# Mutations in a minibinder against a Dictyoglomus transcriptional regulator

The target was a transcriptional regulatory protein from Dictyoglomus, or possibly one domain of it. Its site combined nonpolar helical surface, nearby polar side chains and a loop with exposed backbone.

Target sequence: MKKILIVEDEQNVRGLIKETLEFLNKYEIHEAGTGKEALEKIKELNPDLVILDIMLPDIDGYTICEQIKEDPSLNSLVLILTARSSDLDKRVGYSMGADDYMTKPFGLADLITRVENLLGE

Starting binder, 64 residues: SKREEVERLFRELLEQGKDLDIALNEYMAVEDKGSPEYEEAEKVLLEQRAKNREHRAKLKKALQ

Predicted complex (target, then binder):
């Protein structure tokens, strides 16, 4: 069963994303509310996908994405989720190795589609 | 028929999902987390989550 780590500091947003993906009954869902917790869980779990909100309280999410992609022991795909929608922000996300990029506002159905496309569902 | 009921429930789930998306995005857009606007947006989001769970449960039961 594929492992997904949701990295989002807002509990209501994180909980809704978790519950939406759990309804699919295909994935092992894990959560992190901070960048520090995320890095610990990424190393522990080596998740197949990290859904990563850039706006975290402690660590820049682009830094987390870069660390994932530079670590040869990790195989995680990264879907960036952010309010930052400029062409520059998107190019920075992809230059740090993000595999997909979704801006707020977003639809939960679009999130599901992107997750399924990334994980080969 | 059962097929017609499943199709109706699926359409209702998709339609309610649009309301859930709106509630989620309005909640995320509120900057002042101490404001009455934030509290109201949170309340609406939690209401829409509950409705969404209800619609999903109905569809799951009809698929059995």
């Amino acid at each position: 069963m594929k492992k997904i780590l949701i990295v989002e500091d807002e509990q209501n947003v994180r909980g809704l994303i978790k519950e939406t993906l759990e309804f699919l009954n295909k994935y092992e869902i894990h959560e992190a509310g901070t960048g520090k917790e995320a890095l610990e869980k990424i190393k522990e779990l080596n998740p197949d996908l990290v859904i990563l909100d850039i706006m975290l309280p402690d660590i820049d999410g682009y830094t987390i994405c870069e660390q994932i992609k530079e670590d040869p022991s990790l195989n995680s795909l990264v879907l960036i989720l952010t309010a930052r929608s400029s062409d520059l922000d998107k190019r920075v996300g992809y230059s740090m190795g993000a595999d997909d990029y979704m801006t707020k506002p977003f639809g939960l159905a679009d999130l599901i589609t992107r997750v399924e496309n990334l994980l080969g569902e | 028929s059962k097929r017609e009921e499943v199709e109706r429930l699926f359409r209702e789930l998709l339609e309610q999902g649009k309301d859930l998306d709106i509630a989620l995005n309005e909640y995320m857009a509120v900057e002042d987390k101490g404001s009455p606007e934030y509290e109201e947006a949170e309340k609406v989001l939690l209401e829409q989550r509950a409705k969404n769970r209800e619609h999903r449960a109905k569809l799951k039961k009809a698929l059995q």

The binder's second helix lay against target Val13, Leu16 and the stretch from Lys104 to Leu108, while its third ran past target Asn12, Glu19 and Phe23. Every structure and effect on binding described here was computed, not measured.

## Asparagine in place of Glu7

Asparagine in place of binder Glu7 was predicted to be beneficial, and this mutant became the working design. Neither residue made steady target contact from this first-helix position. Binder Leu13 newly met target Phe23, so the benefit may have been indirect.

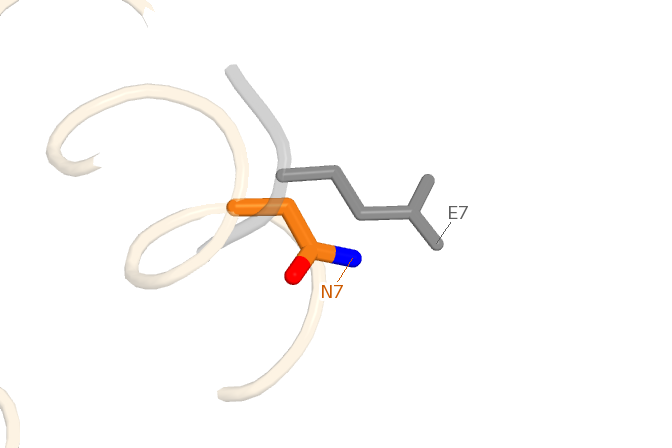
Asparagine (orange) in place of Glu7 (gray), with target residues, elsewhere blue, too distant to draw. Only one of the repeated predictions is pictured each time, with dashes for its possible hydrogen bonds; only those that persist from model to model count as bonds in the text.

## Leucine in place of Arg49

With leucine in place of binder Arg49, computed binding fell sharply. From the third helix, arginine had rested on target Leu16 and formed a salt bridge with target Glu19. Leucine could not pair with that charge, which may explain why the mutant had no reliable placement.

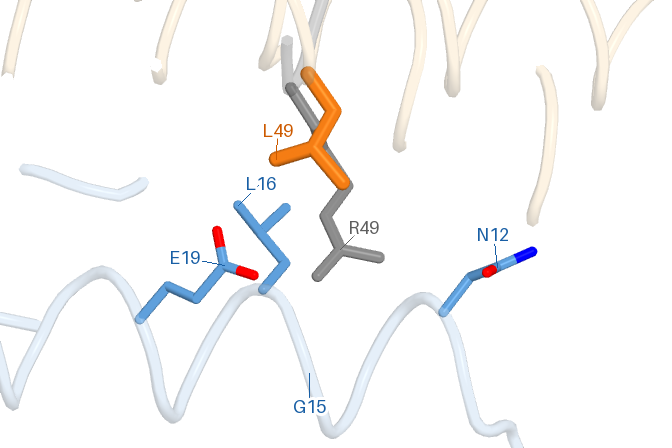
Leucine in place of Arg49, with target Asn12, Gly15, Leu16 and Glu19.

## Leucine in place of Asp21, isoleucine in place of Met28

The mutant with leucine in place of Asp21 and isoleucine in place of Met28 ranked far worse, and its bound position was uncertain. In the second helix, Asp21 had touched target Gly107 and hydrogen-bonded to the Leu108 backbone, while Met28 covered target Val13, Lys104 and Phe106. Losing the hydrogen bond was a plausible cause, but the mutations were not separated.

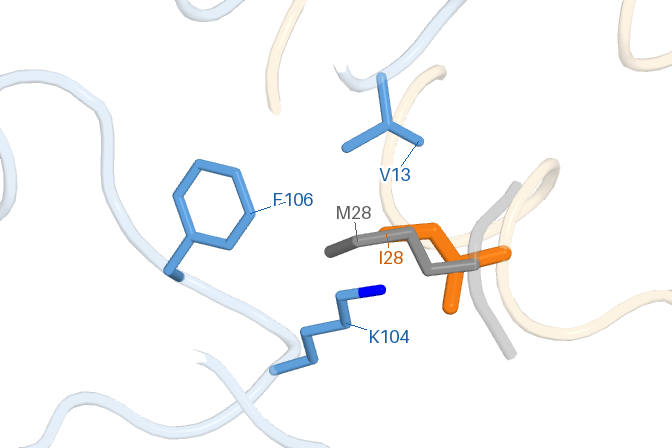
Isoleucine in place of Met28, with target Val13, Lys104 and Phe106.

## Lysine in place of Arg56

Lysine in place of binder Arg56 was expected to help and was kept. Both third-helix residues lay against target Phe23, but here lysine lacked arginine's hydrogen bond to the target Glu19 backbone. The contacts did not explain the gain.

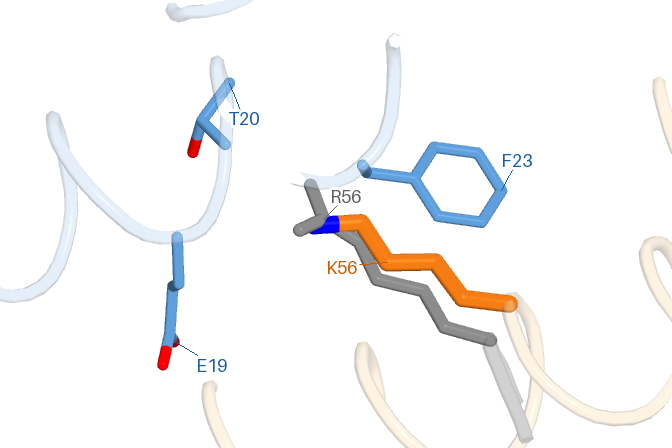
Lysine in place of Arg56, with target Glu19, Thr20 and Phe23.

## Phenylalanine in place of Leu59

Phenylalanine in place of binder Leu59 was predicted to be neutral and was not adopted. Late in the third helix, leucine had only grazed target Phe23. The larger ring met it more fully, without evident benefit.

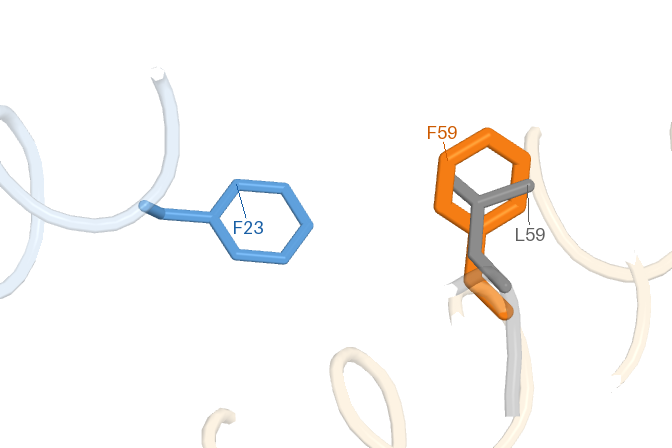
Phenylalanine in place of Leu59, with target Phe23.

## Valine in place of Leu45

Valine in place of Leu45 made the binder far less likely to bind, by the model. Leucine had merely brushed target Asn12 and Leu16, yet the mutant gave no convincing complex. Shorter and less suited to helices, valine may have weakened the third helix.

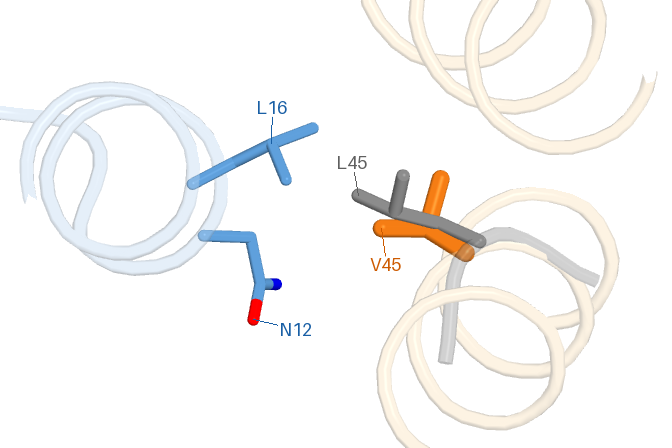
Valine in place of Leu45, with target Asn12 and Leu16.

## Asparagine in place of Glu42

Asparagine in place of binder Glu42 was predicted to be strongly deleterious. Both residues hydrogen-bonded from the third helix to target Asn12, so the contacts left the loss unexplained. Glutamate's charge, reach or helical preference may have mattered.

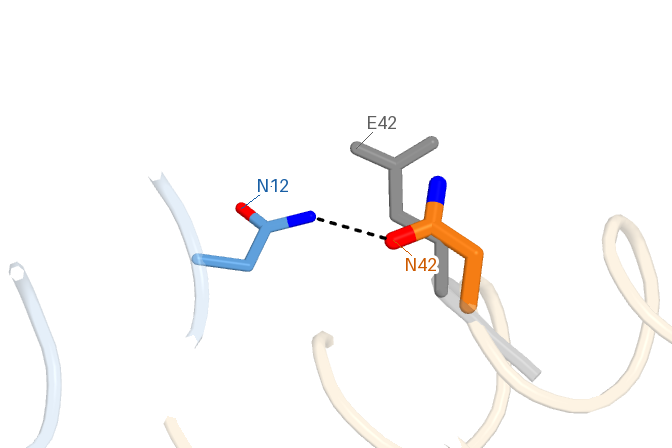
Asparagine in place of Glu42, with target Asn12.

## Asparagine in place of Tyr38

Computed binding hardly moved with asparagine in place of binder Tyr38, and tyrosine stayed. Its glancing contact with target Glu10 disappeared, suggesting that this early third-helix position contributed little.

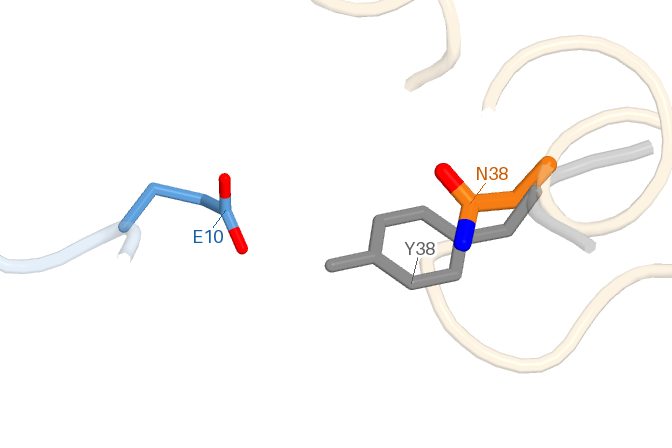
Asparagine in place of Tyr38, with target Glu10.

## Phenylalanine in place of Leu24, methionine in place of Leu59

Together, phenylalanine in place of binder Leu24 and methionine in place of Leu59 were expected to hurt. Phenylalanine kept leucine's target partners, Val13, Leu16, Phe106 and Leu108, while methionine lost the faint touch on target Phe23. Binder Met28 exchanged target Val13 for Pro105. The ring may have crowded the interface, though neither mutation was tested alone.

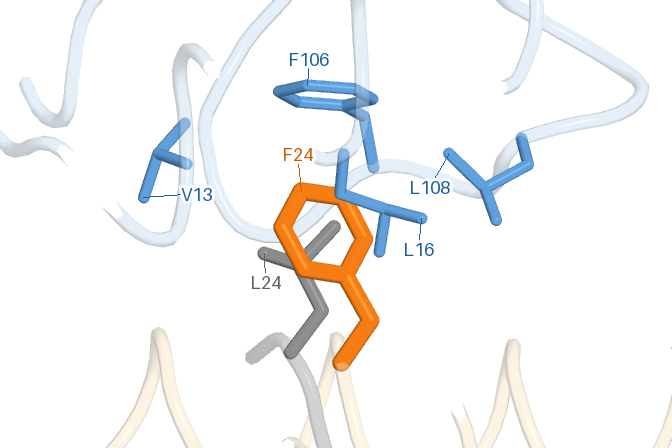
Phenylalanine in place of Leu24, with target Val13, Leu16, Phe106 and Leu108.

## Glutamate in place of Leu20

Glutamate in place of binder Leu20 ranked far worse, and the mutant could not be placed with confidence. This second-helix leucine had nestled against target Leu16 and Leu108, where burying a charge was probably costly.

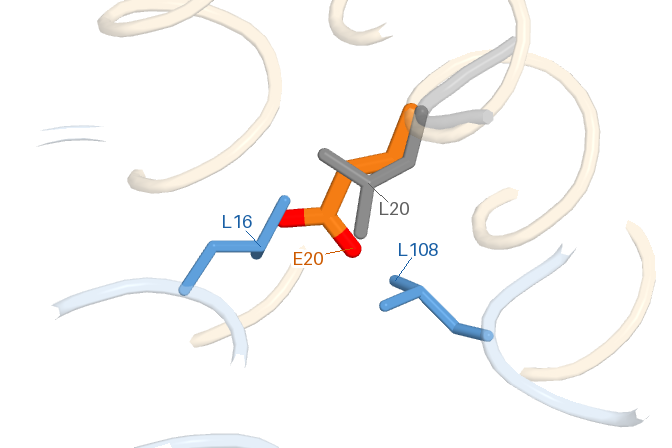
Glutamate in place of Leu20, with target Leu16 and Leu108.

## Lysine in place of Arg49

Lysine in place of binder Arg49 was expected to hurt badly. It still reached target Leu16 but, despite its charge, lost the salt bridge to target Glu19. Alongside the leucine result, this suggested a need for arginine's length and broad charged tip.

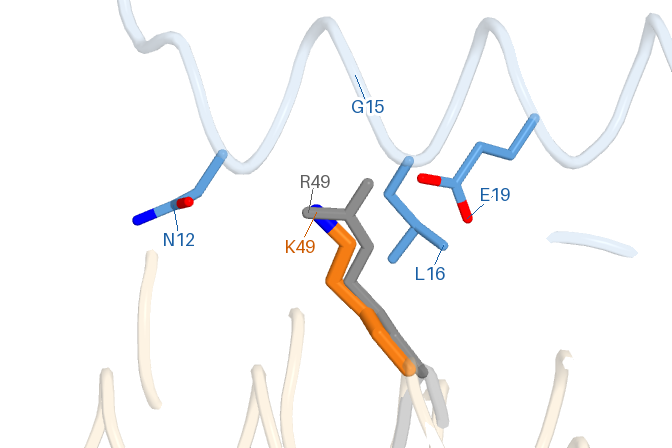
Lysine in place of Arg49, with target Asn12, Gly15, Leu16 and Glu19.

## Leucine in place of Lys60

Computed binding went up with leucine in place of binder Lys60, and the mutation joined the working design. Lysine had made no lasting target contact from the third helix's end. Leucine settled against target Phe23, probably shielding more of that ring from water.

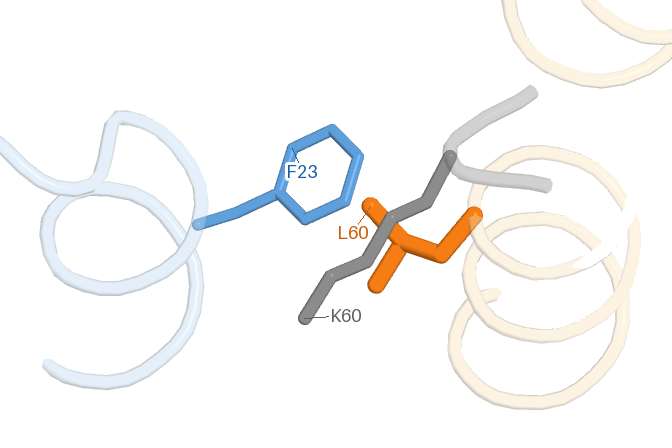
Leucine in place of Lys60, with target Phe23.

## Proline in place of Leu45

Proline in place of binder Leu45 was predicted to be highly deleterious, leaving no dependable binding arrangement. Leucine's contacts with target Asn12 and Leu16 had been slight. Proline lacks the backbone hydrogen that helices use for bonding, so, as with valine, damage to the fold seemed likely.

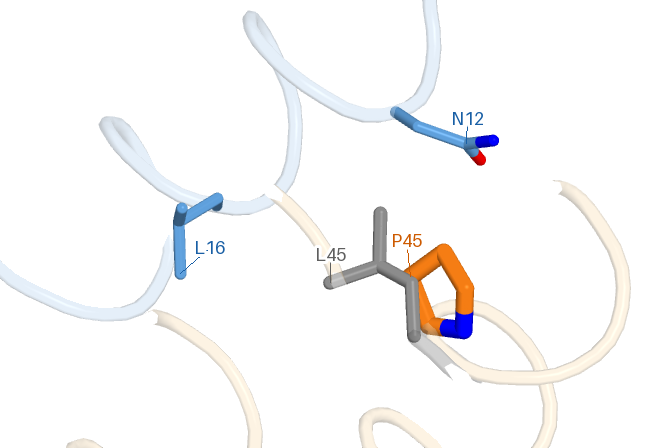
Proline in place of Leu45, with target Asn12 and Leu16.

## Valine in place of Asn25

Valine in place of binder Asn25 ranked worse. It still touched target Pro105 from the second helix, but could not hydrogen-bond to the target Phe106 backbone. Binder Leu24 lost target Val13 and Phe106, and binder Lys33 lost a salt bridge to target Glu10. New contacts, from binder Asp21 to target Leu108 and Ala109 and from binder Met28 to target Pro105, apparently did not compensate.

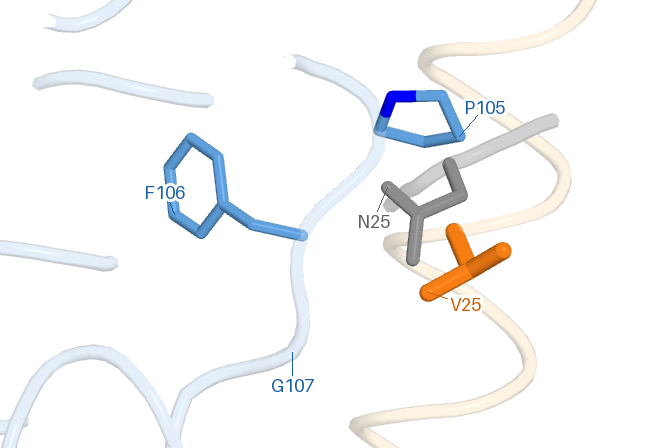
Valine in place of Asn25, with target Pro105, Phe106 and Gly107.

## Isoleucine in place of Leu24, threonine in place of Leu46

With isoleucine in place of binder Leu24 and threonine in place of Leu46, computed binding dropped steeply. Isoleucine held target Val13 and Leu16 but lost Phe106 and Leu108. In the third helix, threonine gave up a light contact with target Asn12, which binder Leu45 now met more fully. Binder Lys33 again lost its salt bridge. Poorer nonpolar fit was one possible cause, inseparable from the threonine's effect.

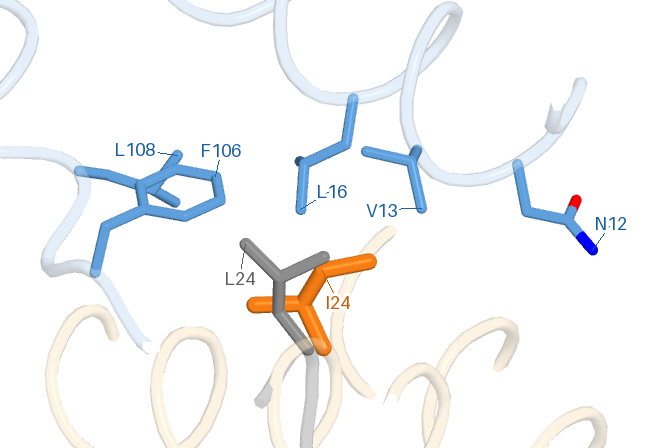
Isoleucine in place of Leu24, with target Asn12, Val13, Leu16, Phe106 and Leu108.

## Tyrosine in place of Leu13, isoleucine in place of Met28

The mutant with tyrosine in place of Leu13 and isoleucine in place of Met28 was more likely to bind, by the model, and became the working design. Tyrosine lost leucine's contact with target Phe23, and isoleucine kept target Val13 and Lys104 but not Phe106. However, binder Val6 now met target Phe23, while binder Arg3 hydrogen-bonded to that residue's backbone and touched target Asn25. The first helix may have settled more favorably, though neither mutation could be credited alone.

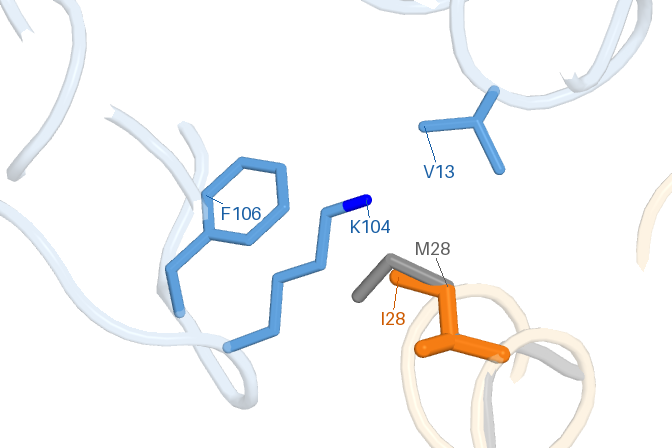
Isoleucine in place of Met28, with target Val13, Lys104 and Phe106.

## Alanine in place of Leu9

Alanine in place of binder Leu9 ranked far worse. Neither residue steadily touched the target, but the new contacts of binder Arg3 and Val6 vanished, and binder Tyr13 met target Phe23 instead. Leucine's bulk may have held the first helix in position.

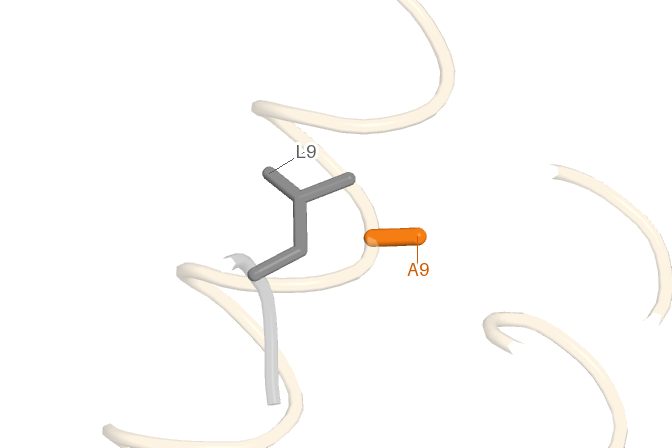
Alanine in place of Leu9, with the old binder laid onto the new pose and no target residue near enough to draw.

## Valine in place of Asn25, alongside Tyr13 and Ile28

In this background, valine in place of binder Asn25 was predicted to be severely deleterious, with no trustworthy complex. Asparagine had touched target Pro105 and hydrogen-bonded to the Phe106 backbone. Both valine mutants pointed to that bond as a likely anchor.

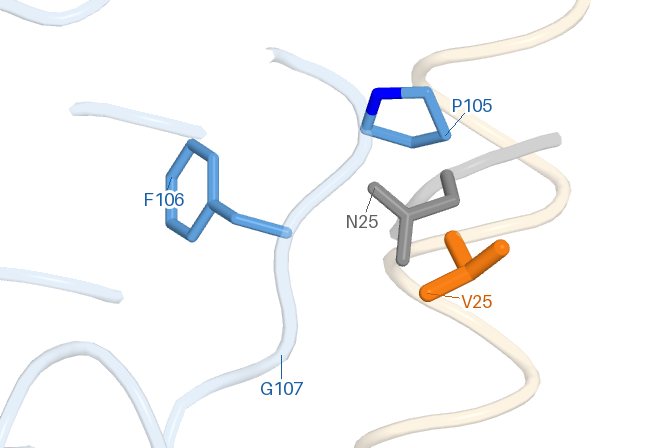
Valine in place of Asn25, with target Pro105, Phe106 and Gly107.

## Glutamate in place of Lys56

Glutamate in place of binder Lys56 was expected to hurt greatly, and no clear bound position emerged. In the working design, lysine lay on target Phe23 and by now hydrogen-bonded to the Glu19 backbone. Unlike lysine or arginine, glutamate could not donate that bond and may have been repelled by target Glu19.

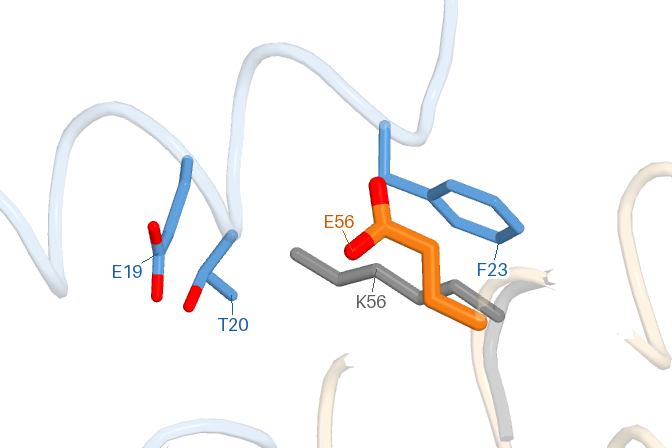
Glutamate in place of Lys56, laid onto the earlier design's pose, with target Glu19, Thr20 and Phe23.

## The final design and what the predictions favored

The best design carried Asn7, Tyr13, Ile28, Lys56 and Leu60, and ranked far better than the start.

Final sequence: SKREEVNRLFREYLEQGKDLDIALNEYIAVEDKGSPEYEEAEKVLLEQRAKNREHKAKLLKALQ

Its confidently predicted interface included further first-helix contacts. Binder Asn7 hydrogen-bonded to the target Leu24 backbone, binder Phe10 met target Thr20 and Phe23, and binder Arg11 paired with target Glu116. Binder Leu14 and Glu15 reached target Leu108 and Ala109, respectively.

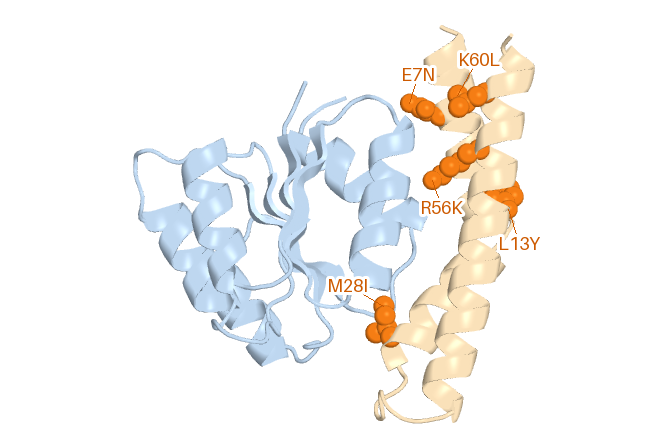
The final complex, with the target pale blue, the binder pale orange and side chains changed from the start as orange spheres.

The predictions favored leucines at binder positions 20 and 24 against the nonpolar patch around target Leu16 and Leu108, with binder Asp21 and Asn25 bonding to the adjacent backbone. On the third helix, they preferred arginine at 49 for target Glu19 and glutamate at 42 for target Asn12. Around target Phe23, they favored binder Lys56 and Leu60, while a larger ring at 59 added nothing. Binder Tyr27 and Arg53 made polar contacts in both the starting and final designs but were never varied.

The predictions argued against negative charge at binder positions 20 and 56, nonpolar replacements for the backbone-bonding residues, and even lysine at 49. They also favored preserving binder Leu9 and Leu45, which made little or no target contact but probably supported the helices that did.